The target is a coil-containing protein, and the site is a mostly helical surface with an adjoining loop near the N-terminus.

Target sequence: MATEIKGESMIKVDLQKAKALAHGVRRAKRTEKFAPLDIKATIPGEAVEAENQRQVIRETDQAAQLLIDDAVDVDELKQTLNSL

The starting binder is an antibody Fv: VH: EVQLVQSGAEVKKPGSSVKVSCKASGGSISRYIISWVRQAPGQGLEWMGAIISFFGWKNYAQKFQGRVTITADESTSTAYMELSSLRSEDTAVYYCAREDLIESDPTYWGQGTLVTVSS VL: NFMLTQPHSVSESPGKTVTISCTRSSGSIEGNDVQWYQQRPGSAPTTVIYELNKRSSGVPDRFSGSIDSSSNSASLTISGLKTEDEADYYCQSFDYSLLVFVFGGGTKLTVL

This is the structural model for those sequences.
Amino acid sequence: MATEIKGESMIKVDLQKAKALAHGVRRAKRTEKFAPLDIKATIPGEAVEAENQRQVIRETDQAAQLLIDDAVDVDELKQTLNSL
Amino acid sequence: EVQLVQSGAEVKKPGSSVKVSCKASGGSISRYIISWVRQAPGQGLEWMGAIISFFGWKNYAQKFQGRVTITADESTSTAYMELSSLRSEDTAVYYCAREDLIESDPTYWGQGTLVTVSS
Amino acid sequence: NFMLTQPHSVSESPGKTVTISCTRSSGSIEGNDVQWYQQRPGSAPTTVIYELNKRSSGVPDRFSGSIDSSSNSASLTISGLKTEDEADYYCQSFDYSLLVFVFGGGTKLTVL
């Protein structure tokens, strides 16, 4: 269990539990967004647009992953996840 | 000292629905995982699903997907579990449980709500 | 998903030590939350161990929790057994990757 230690270690902020959960939620939200697009990607007239939308979701997810990794408090985690 | 107070026992007919409430004393429920767990007579604990209002997220056990709805009302610090299309095997004590997302606290349990499904 | 397997029952004499195992069927138990609950007949569960090895307030230090990565299991150990320890014990884990809670089948502890 990782702990963020500040200066003199008077107050410890443990974000490890919250970040692990936030990454789980991030992945779950990505999966939910992919589900209808995975179906559309099998339909010839819709496949190109479905893949374009999947790429936007991947890029948004990758940015969210970095924001979660870099978060310094739980409010940043909340902001990131609720933007998804 | 957190208390989770659940609504009272209910007797239901097959095919109906039940909605159980879980009120947290002493403040917000949004920063917590609120789980619903049931226990049939003589059986073990069975997880039904959870809600994390703070992250705008919920998840249901696959067994209950399509029949269970878990919600939260932050203004009253109350979570709800609704189970539809009730069957006799849904007779159980239904518990809510609260787990802290961030701080190191134990899980706290509600007192349980007996739901009896009989014709 | 995965299962958590506990022995159905264990028994031991007062003053002795008992260990209740909780083995995860697939994926790693390490890196995920593990809690232990005590339940007496007619009562709601109460948490005795949380975050692998932390005791809830008021739980005696003769209760301890541990993880063994090589056997992919968690253990609840109760030393100095007392008759009031007789109860059902459940392990529970939350998997941060799957976002699911899984309970073990429960263990009935008898103190003879």

Numbering is sequential along each chain. Binder residues are marked heavy or light, and all others belong to the target. Structures and binding effects alike are computed rather than measured, so they may be mistaken. Each variant is compared with the best design so far, the incumbent, and its replacements carry forward only if it takes over.

What happens with heavy I33R and light L99D, where the isoleucine touches Leu21 and the leucine touches Gly24 and Val25? Computed binding goes down sharply. No reliable complex emerges, probably because charged side chains suit this nonpolar patch poorly.

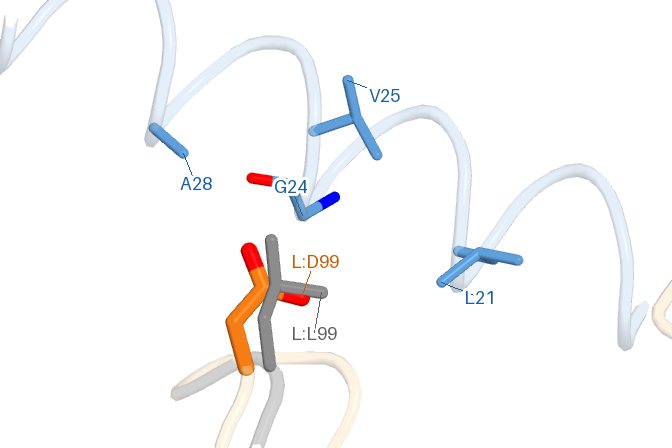
Light L99D is overlaid on the earlier pose, old side chain gray and new orange, with target Leu21, Gly24 and Val25 in blue. Only one of the repeated predictions is pictured each time, with dashes for its possible hydrogen bonds; only those that persist from model to model count as bonds in the text.

How do heavy F54M and F55E fare, when the first ring rests on Val74 and Lys78 and the second on Leu21, Ala22, Val25, Leu77, Lys78 and Leu81? The pair is predicted to be severely damaging. The binder cannot be placed with confidence, and burying glutamate among leucines is a likely cause.

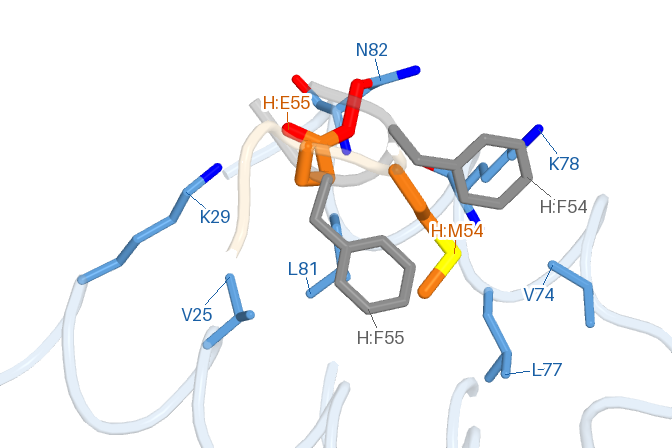
Heavy F54M and F55E are shown with Val74, Leu77, Lys78 and Leu81.

What about heavy I33V, against Leu21, with heavy F55D in that same hydrophobic cluster? Computed binding again goes far down. The pose is uncertain, and suspicion falls once more on an acid at heavy 55.

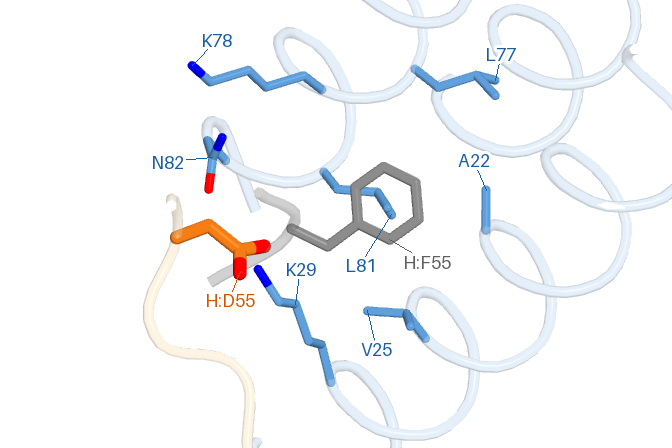
Heavy F55D is overlaid on the earlier pose near Val25, Leu77 and Leu81.

Light Phe94 touches Leu21, and light Tyr96 touches Lys17, Ala20 and Leu21; what do F94G and Y96F do? They are predicted to be tolerated, though the incumbent stays. In a shifted pose, the glycine loses contact while the new phenylalanine keeps Lys17 and Leu21. Heavy Trp57 gains Leu21 and Gly24, perhaps compensating.

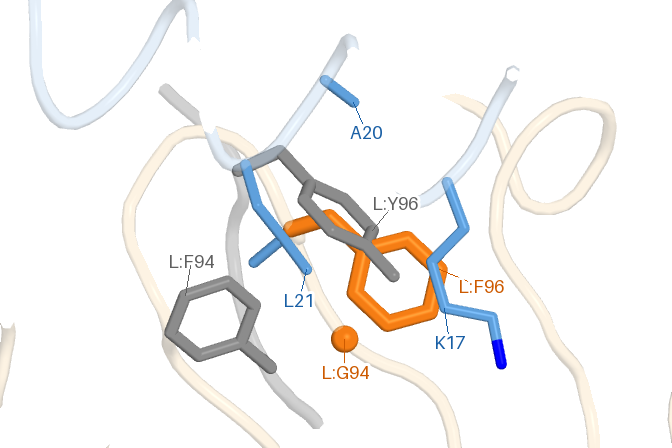
Light F94G and Y96F appear with Lys17, Ala20 and Leu21.

What follows from light S97T, where serine grazes Arg27? Computed binding holds steady. Threonine makes the same glancing contact, so its extra methyl seems to add little.

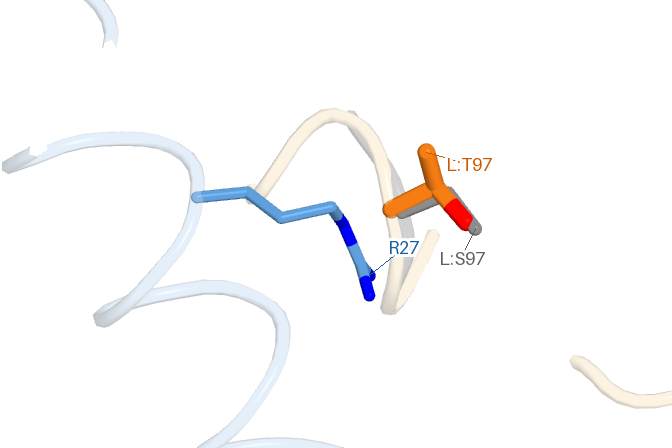
Light S97T is shown beside Arg27.

How does heavy I33V, at the Leu21 contact, fare alone? It is predicted to be tolerated, without gain. Valine loses Leu21, but heavy Ile102 picks it up. This points to heavy F55D as the main trouble in the earlier pair.

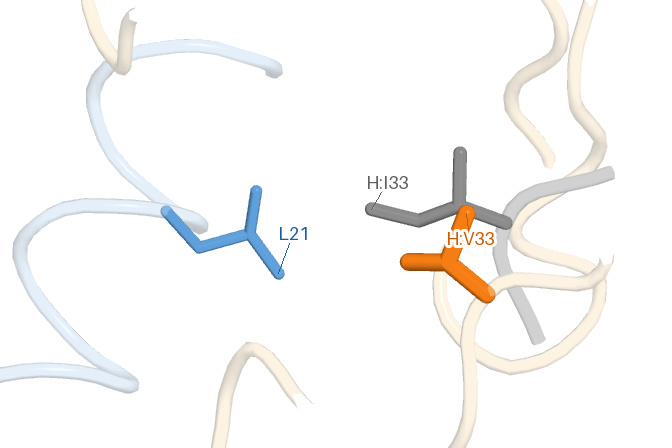
Heavy I33V is shown beside Leu21.

What if heavy F55Y adds a hydroxyl to the ring lying among Leu21, Leu77 and Leu81? Computed binding goes down. The pose moves, leaving tyrosine against Val25, Lys29 and Leu81, plausibly because the hydroxyl resists burial in the cluster.

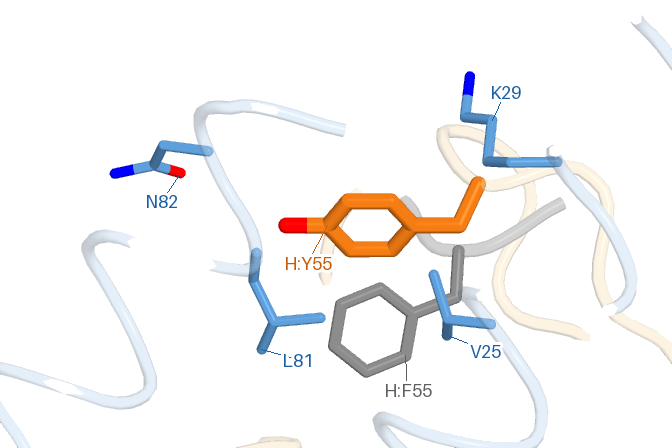
Heavy F55Y appears in the new pose with Val25, Lys29 and Leu81.

How do heavy L101I and light Y96F combine, when both old residues touch Leu21 and the tyrosine also meets Lys17 and Ala20? Computed binding goes up, and this variant becomes the incumbent. Both positions keep their partners while light Glu51 loses a salt bridge to Lys17, so the contacts do not explain the gain.

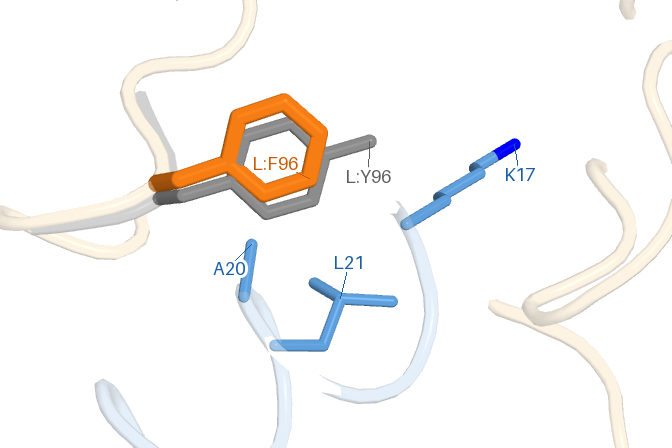
Light Y96F is shown with Lys17, Ala20 and Leu21.

Light Phe101 has no lasting target contact; what does F101Y do? The replacement is predicted to be advantageous and joins the incumbent. Tyrosine only brushes Lys17, but the pose shifts: heavy Arg31 forms a salt bridge with Asp75, and heavy Phe55 reaches Ala18. The benefit may come from this reseating.

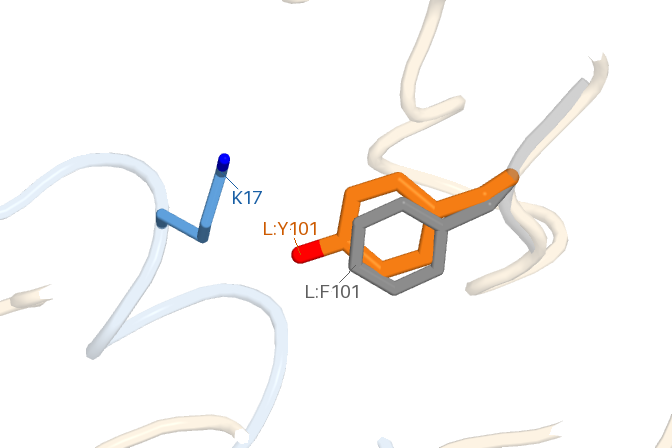
Light F101Y appears in the new pose beside Lys17.

What comes of heavy F55V in the hydrophobic cluster, heavy I102R against Val74, light D33E at a salt bridge with Lys17, and light F96H against Gln16, Lys17 and Ala20? Computed binding goes down steeply. No dependable pose remains. Lost nonpolar packing is a reasonable guess, though no single replacement can be blamed.

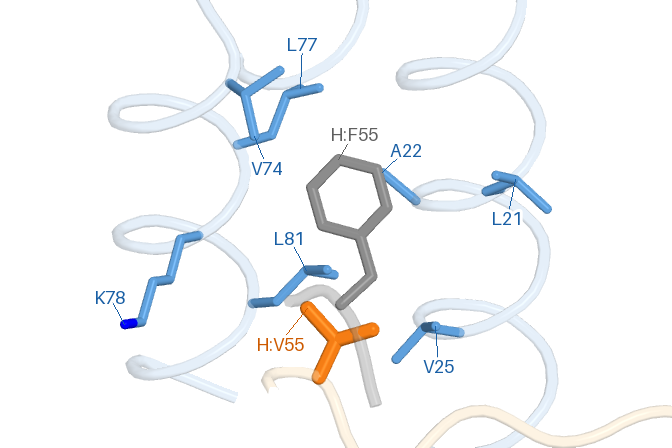
Heavy F55V is shown with Leu21, Val74, Leu77 and Leu81.

Heavy Phe54 lies against Val74 and Lys78, while heavy Glu103 has no stable partner; how do F54L and E103L fare? Together they are predicted to be damaging. Heavy Leu54 keeps both neighbours, and heavy Leu103 reaches Lys6. However, a backbone hydrogen bond to Lys78 and light Asp33's bridge to Lys17 disappear, which may account for the drop.

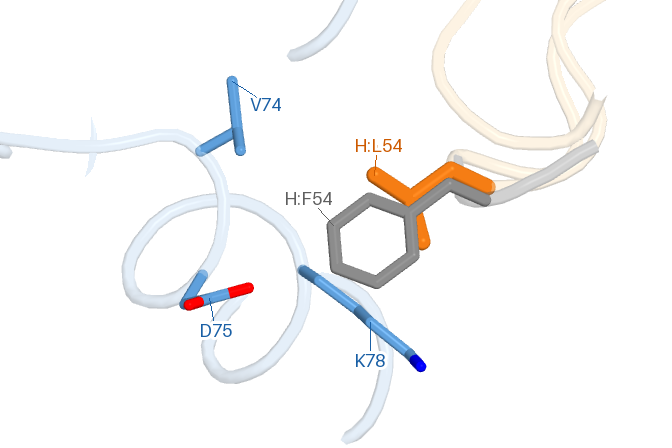
Heavy F54L is shown with Val74, Asp75 and Lys78.

What if heavy E103L, at that unengaged position, accompanies heavy I101L and light F96Y and Y101F, reverting three residues around Lys17? Computed binding goes down. The pose shifts, all three reverted residues leave Lys17, and heavy Leu103 finds no partner. Undoing the earlier gains is the simplest explanation.

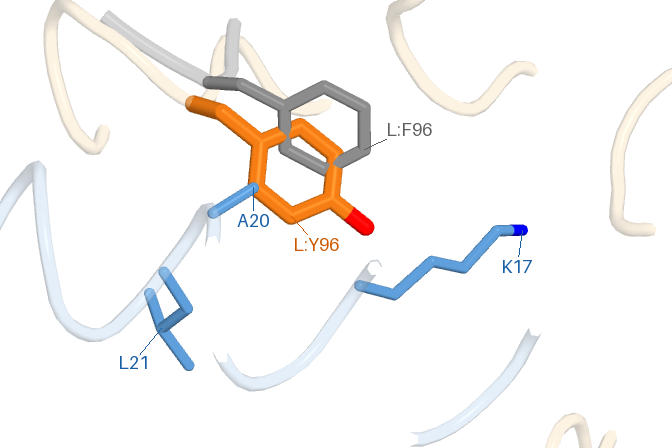
Light F96Y appears in the new pose with Lys17, Ala20 and Leu21.

Light Phe94 now touches Lys17, and light Phe96 touches Gln16, Lys17 and Ala20; what do F94V and F96G do? This variant is predicted to be damaging. In an altered pose, valine makes no lasting contact and glycine offers only a backbone hydrogen bond to Arg27. Since an earlier variant tolerates glycine at light 94, the ring at light 96 is probably the greater loss.

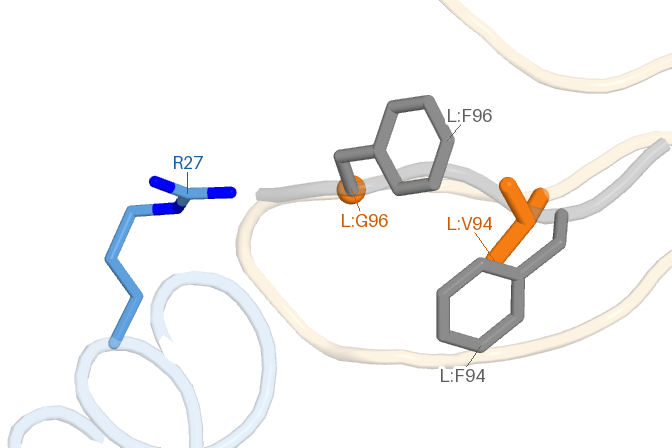
Light F94V and F96G appear in the new pose with Arg27.

How does the heavy chain take R31E at the Asp75 bridge, F54L against Val74 and Lys78, D100H at an unengaged position, and I102V against Val74? Computed binding goes down. Heavy Val102 adds Leu15, heavy Leu54 keeps only Lys78, and the histidine stays unengaged. Heavy Glu31 sits near Asp75, so repulsion may contribute, as may the loss of light Asp33's bridge.

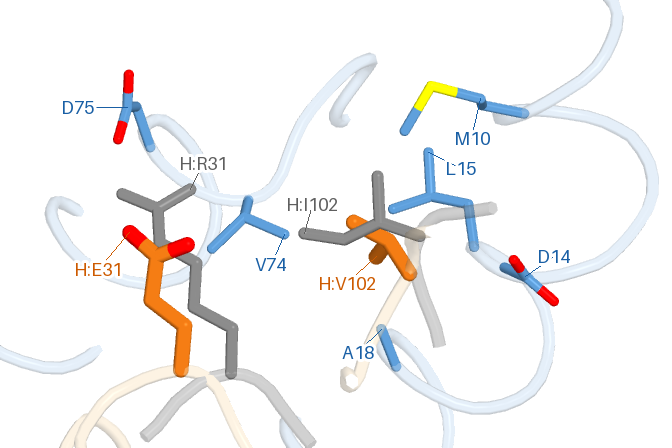
Heavy R31E and I102V are shown with Leu15, Val74 and Asp75.

What results from heavy I52T at a faint Leu21 contact, F55Y in the cluster, I101Y against Lys17 and Ala18, and S104K where serine has no partner? The set is predicted to be damaging. Heavy Thr52 still grazes Leu21, heavy Tyr55 trades Val74 for Lys78, heavy Tyr101 adds Leu21, and heavy Lys104 meets Asp14. These contacts give no clear cause, though heavy F55Y is suspect from its result alone.

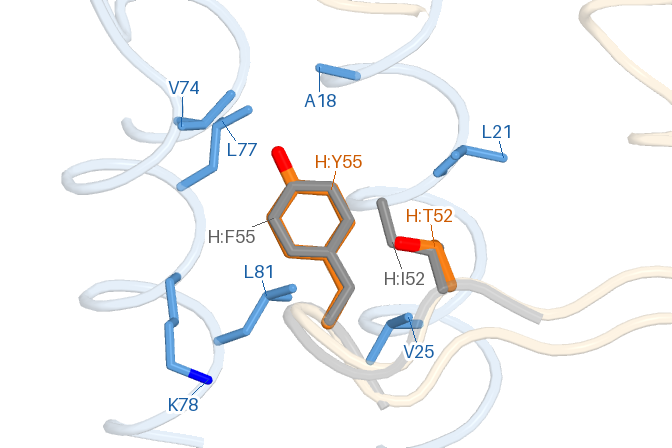
Heavy I52T and F55Y are shown with Ala18, Leu21, Leu77 and Leu81.

What about heavy D105E and light S56P, where neither old residue steadily touches the target? Computed binding is essentially unchanged, and the incumbent stays. Neither new residue engages the target either, which probably explains the indifference.

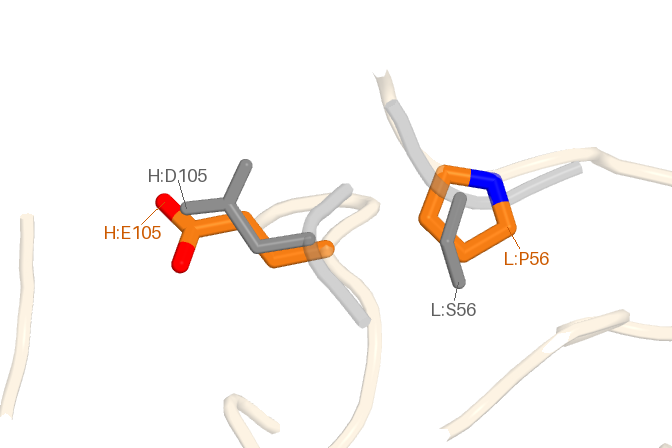
Heavy D105E and light S56P appear with no target residue close enough to draw.

Heavy Phe55 touches Ala18, Leu21, Val74, Leu77 and Leu81, and heavy Gly56 skims Val25; how do F55L and G56W fare? The pair is predicted to be tolerated but is not kept. Leucine touches Leu77, Lys78 and Leu81, while tryptophan covers Lys78, Leu81 and Asn82, possibly making up for the lost ring.

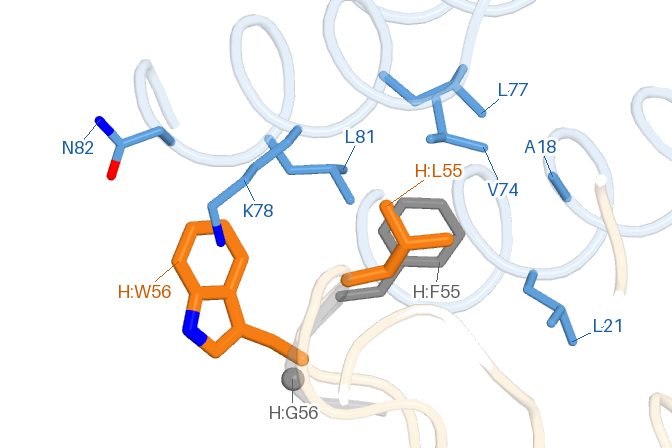
Heavy F55L and G56W are shown with Leu77, Lys78, Leu81 and Asn82.

What happens when heavy I52L, at the faint Leu21 contact, joins F54L against Val74 and Lys78, I102V against Val74, and E103L at an unengaged position? Computed binding goes up, making this the incumbent. Heavy Leu52 still grazes Leu21, and heavy Leu54 keeps Lys78. Heavy Val102 retains Val74 and forms a backbone hydrogen bond with Lys12, heavy Leu103 lies against Ser9 and Ile11, and heavy Asp105 hydrogen-bonds to Ser9. This hold on the target's loop may outweigh the lost Asp75 bridge. Three of these replacements also occur in losing variants, so credit belongs to the combination.

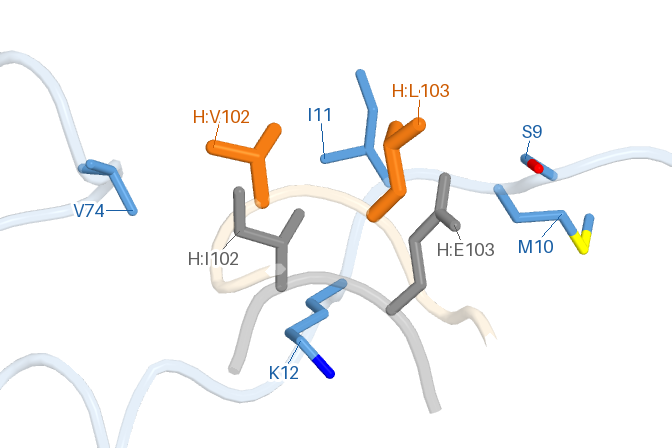
Heavy I102V and E103L are shown with Ser9, Ile11, Lys12 and Val74.

This variant is the best overall, with a confidently modelled interface and computed binding far above the start. It carries heavy I52L, F54L, L101I, I102V and E103L, with light Y96F and F101Y.

Final sequence: VH: EVQLVQSGAEVKKPGSSVKVSCKASGGSISRYIISWVRQAPGQGLEWMGAILSLFGWKNYAQKFQGRVTITADESTSTAYMELSSLRSEDTAVYYCAREDIVLSDPTYWGQGTLVTVSS VL: NFMLTQPHSVSESPGKTVTISCTRSSGSIEGNDVQWYQQRPGSAPTTVIYELNKRSSGVPDRFSGSIDSSSNSASLTISGLKTEDEADYYCQSFDFSLLVYVFGGGTKLTVL

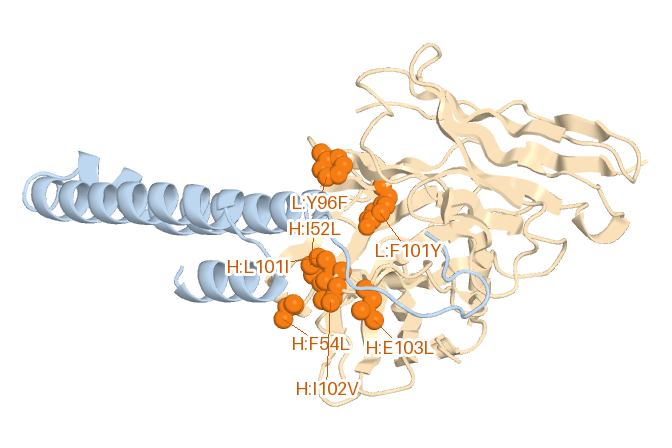
The final complex shows the target in pale blue and the binder in pale orange, with changed side chains as orange spheres.

The predictions favor a large nonpolar side chain at heavy 55, where phenylalanine fills the cluster around Leu21, Val74, Leu77 and Leu81, while heavy Ile33, heavy Trp57 and light Leu99 also cover Leu21. Around Lys17 they favor acids at heavy 99 and light 33, phenylalanine at light 96, and tyrosine at light 101, which hydrogen-bonds to it in the final model. Heavy 102 to 105 hold the loop from Ser9 to Lys12 through hydrogen bonds, two of them between backbones, and aliphatic packing. The predictions argue against an acid or tyrosine at heavy 55 and, less directly, against charges beside Leu21 and Val25, an acid facing Asp75, and removing the ring at light 96.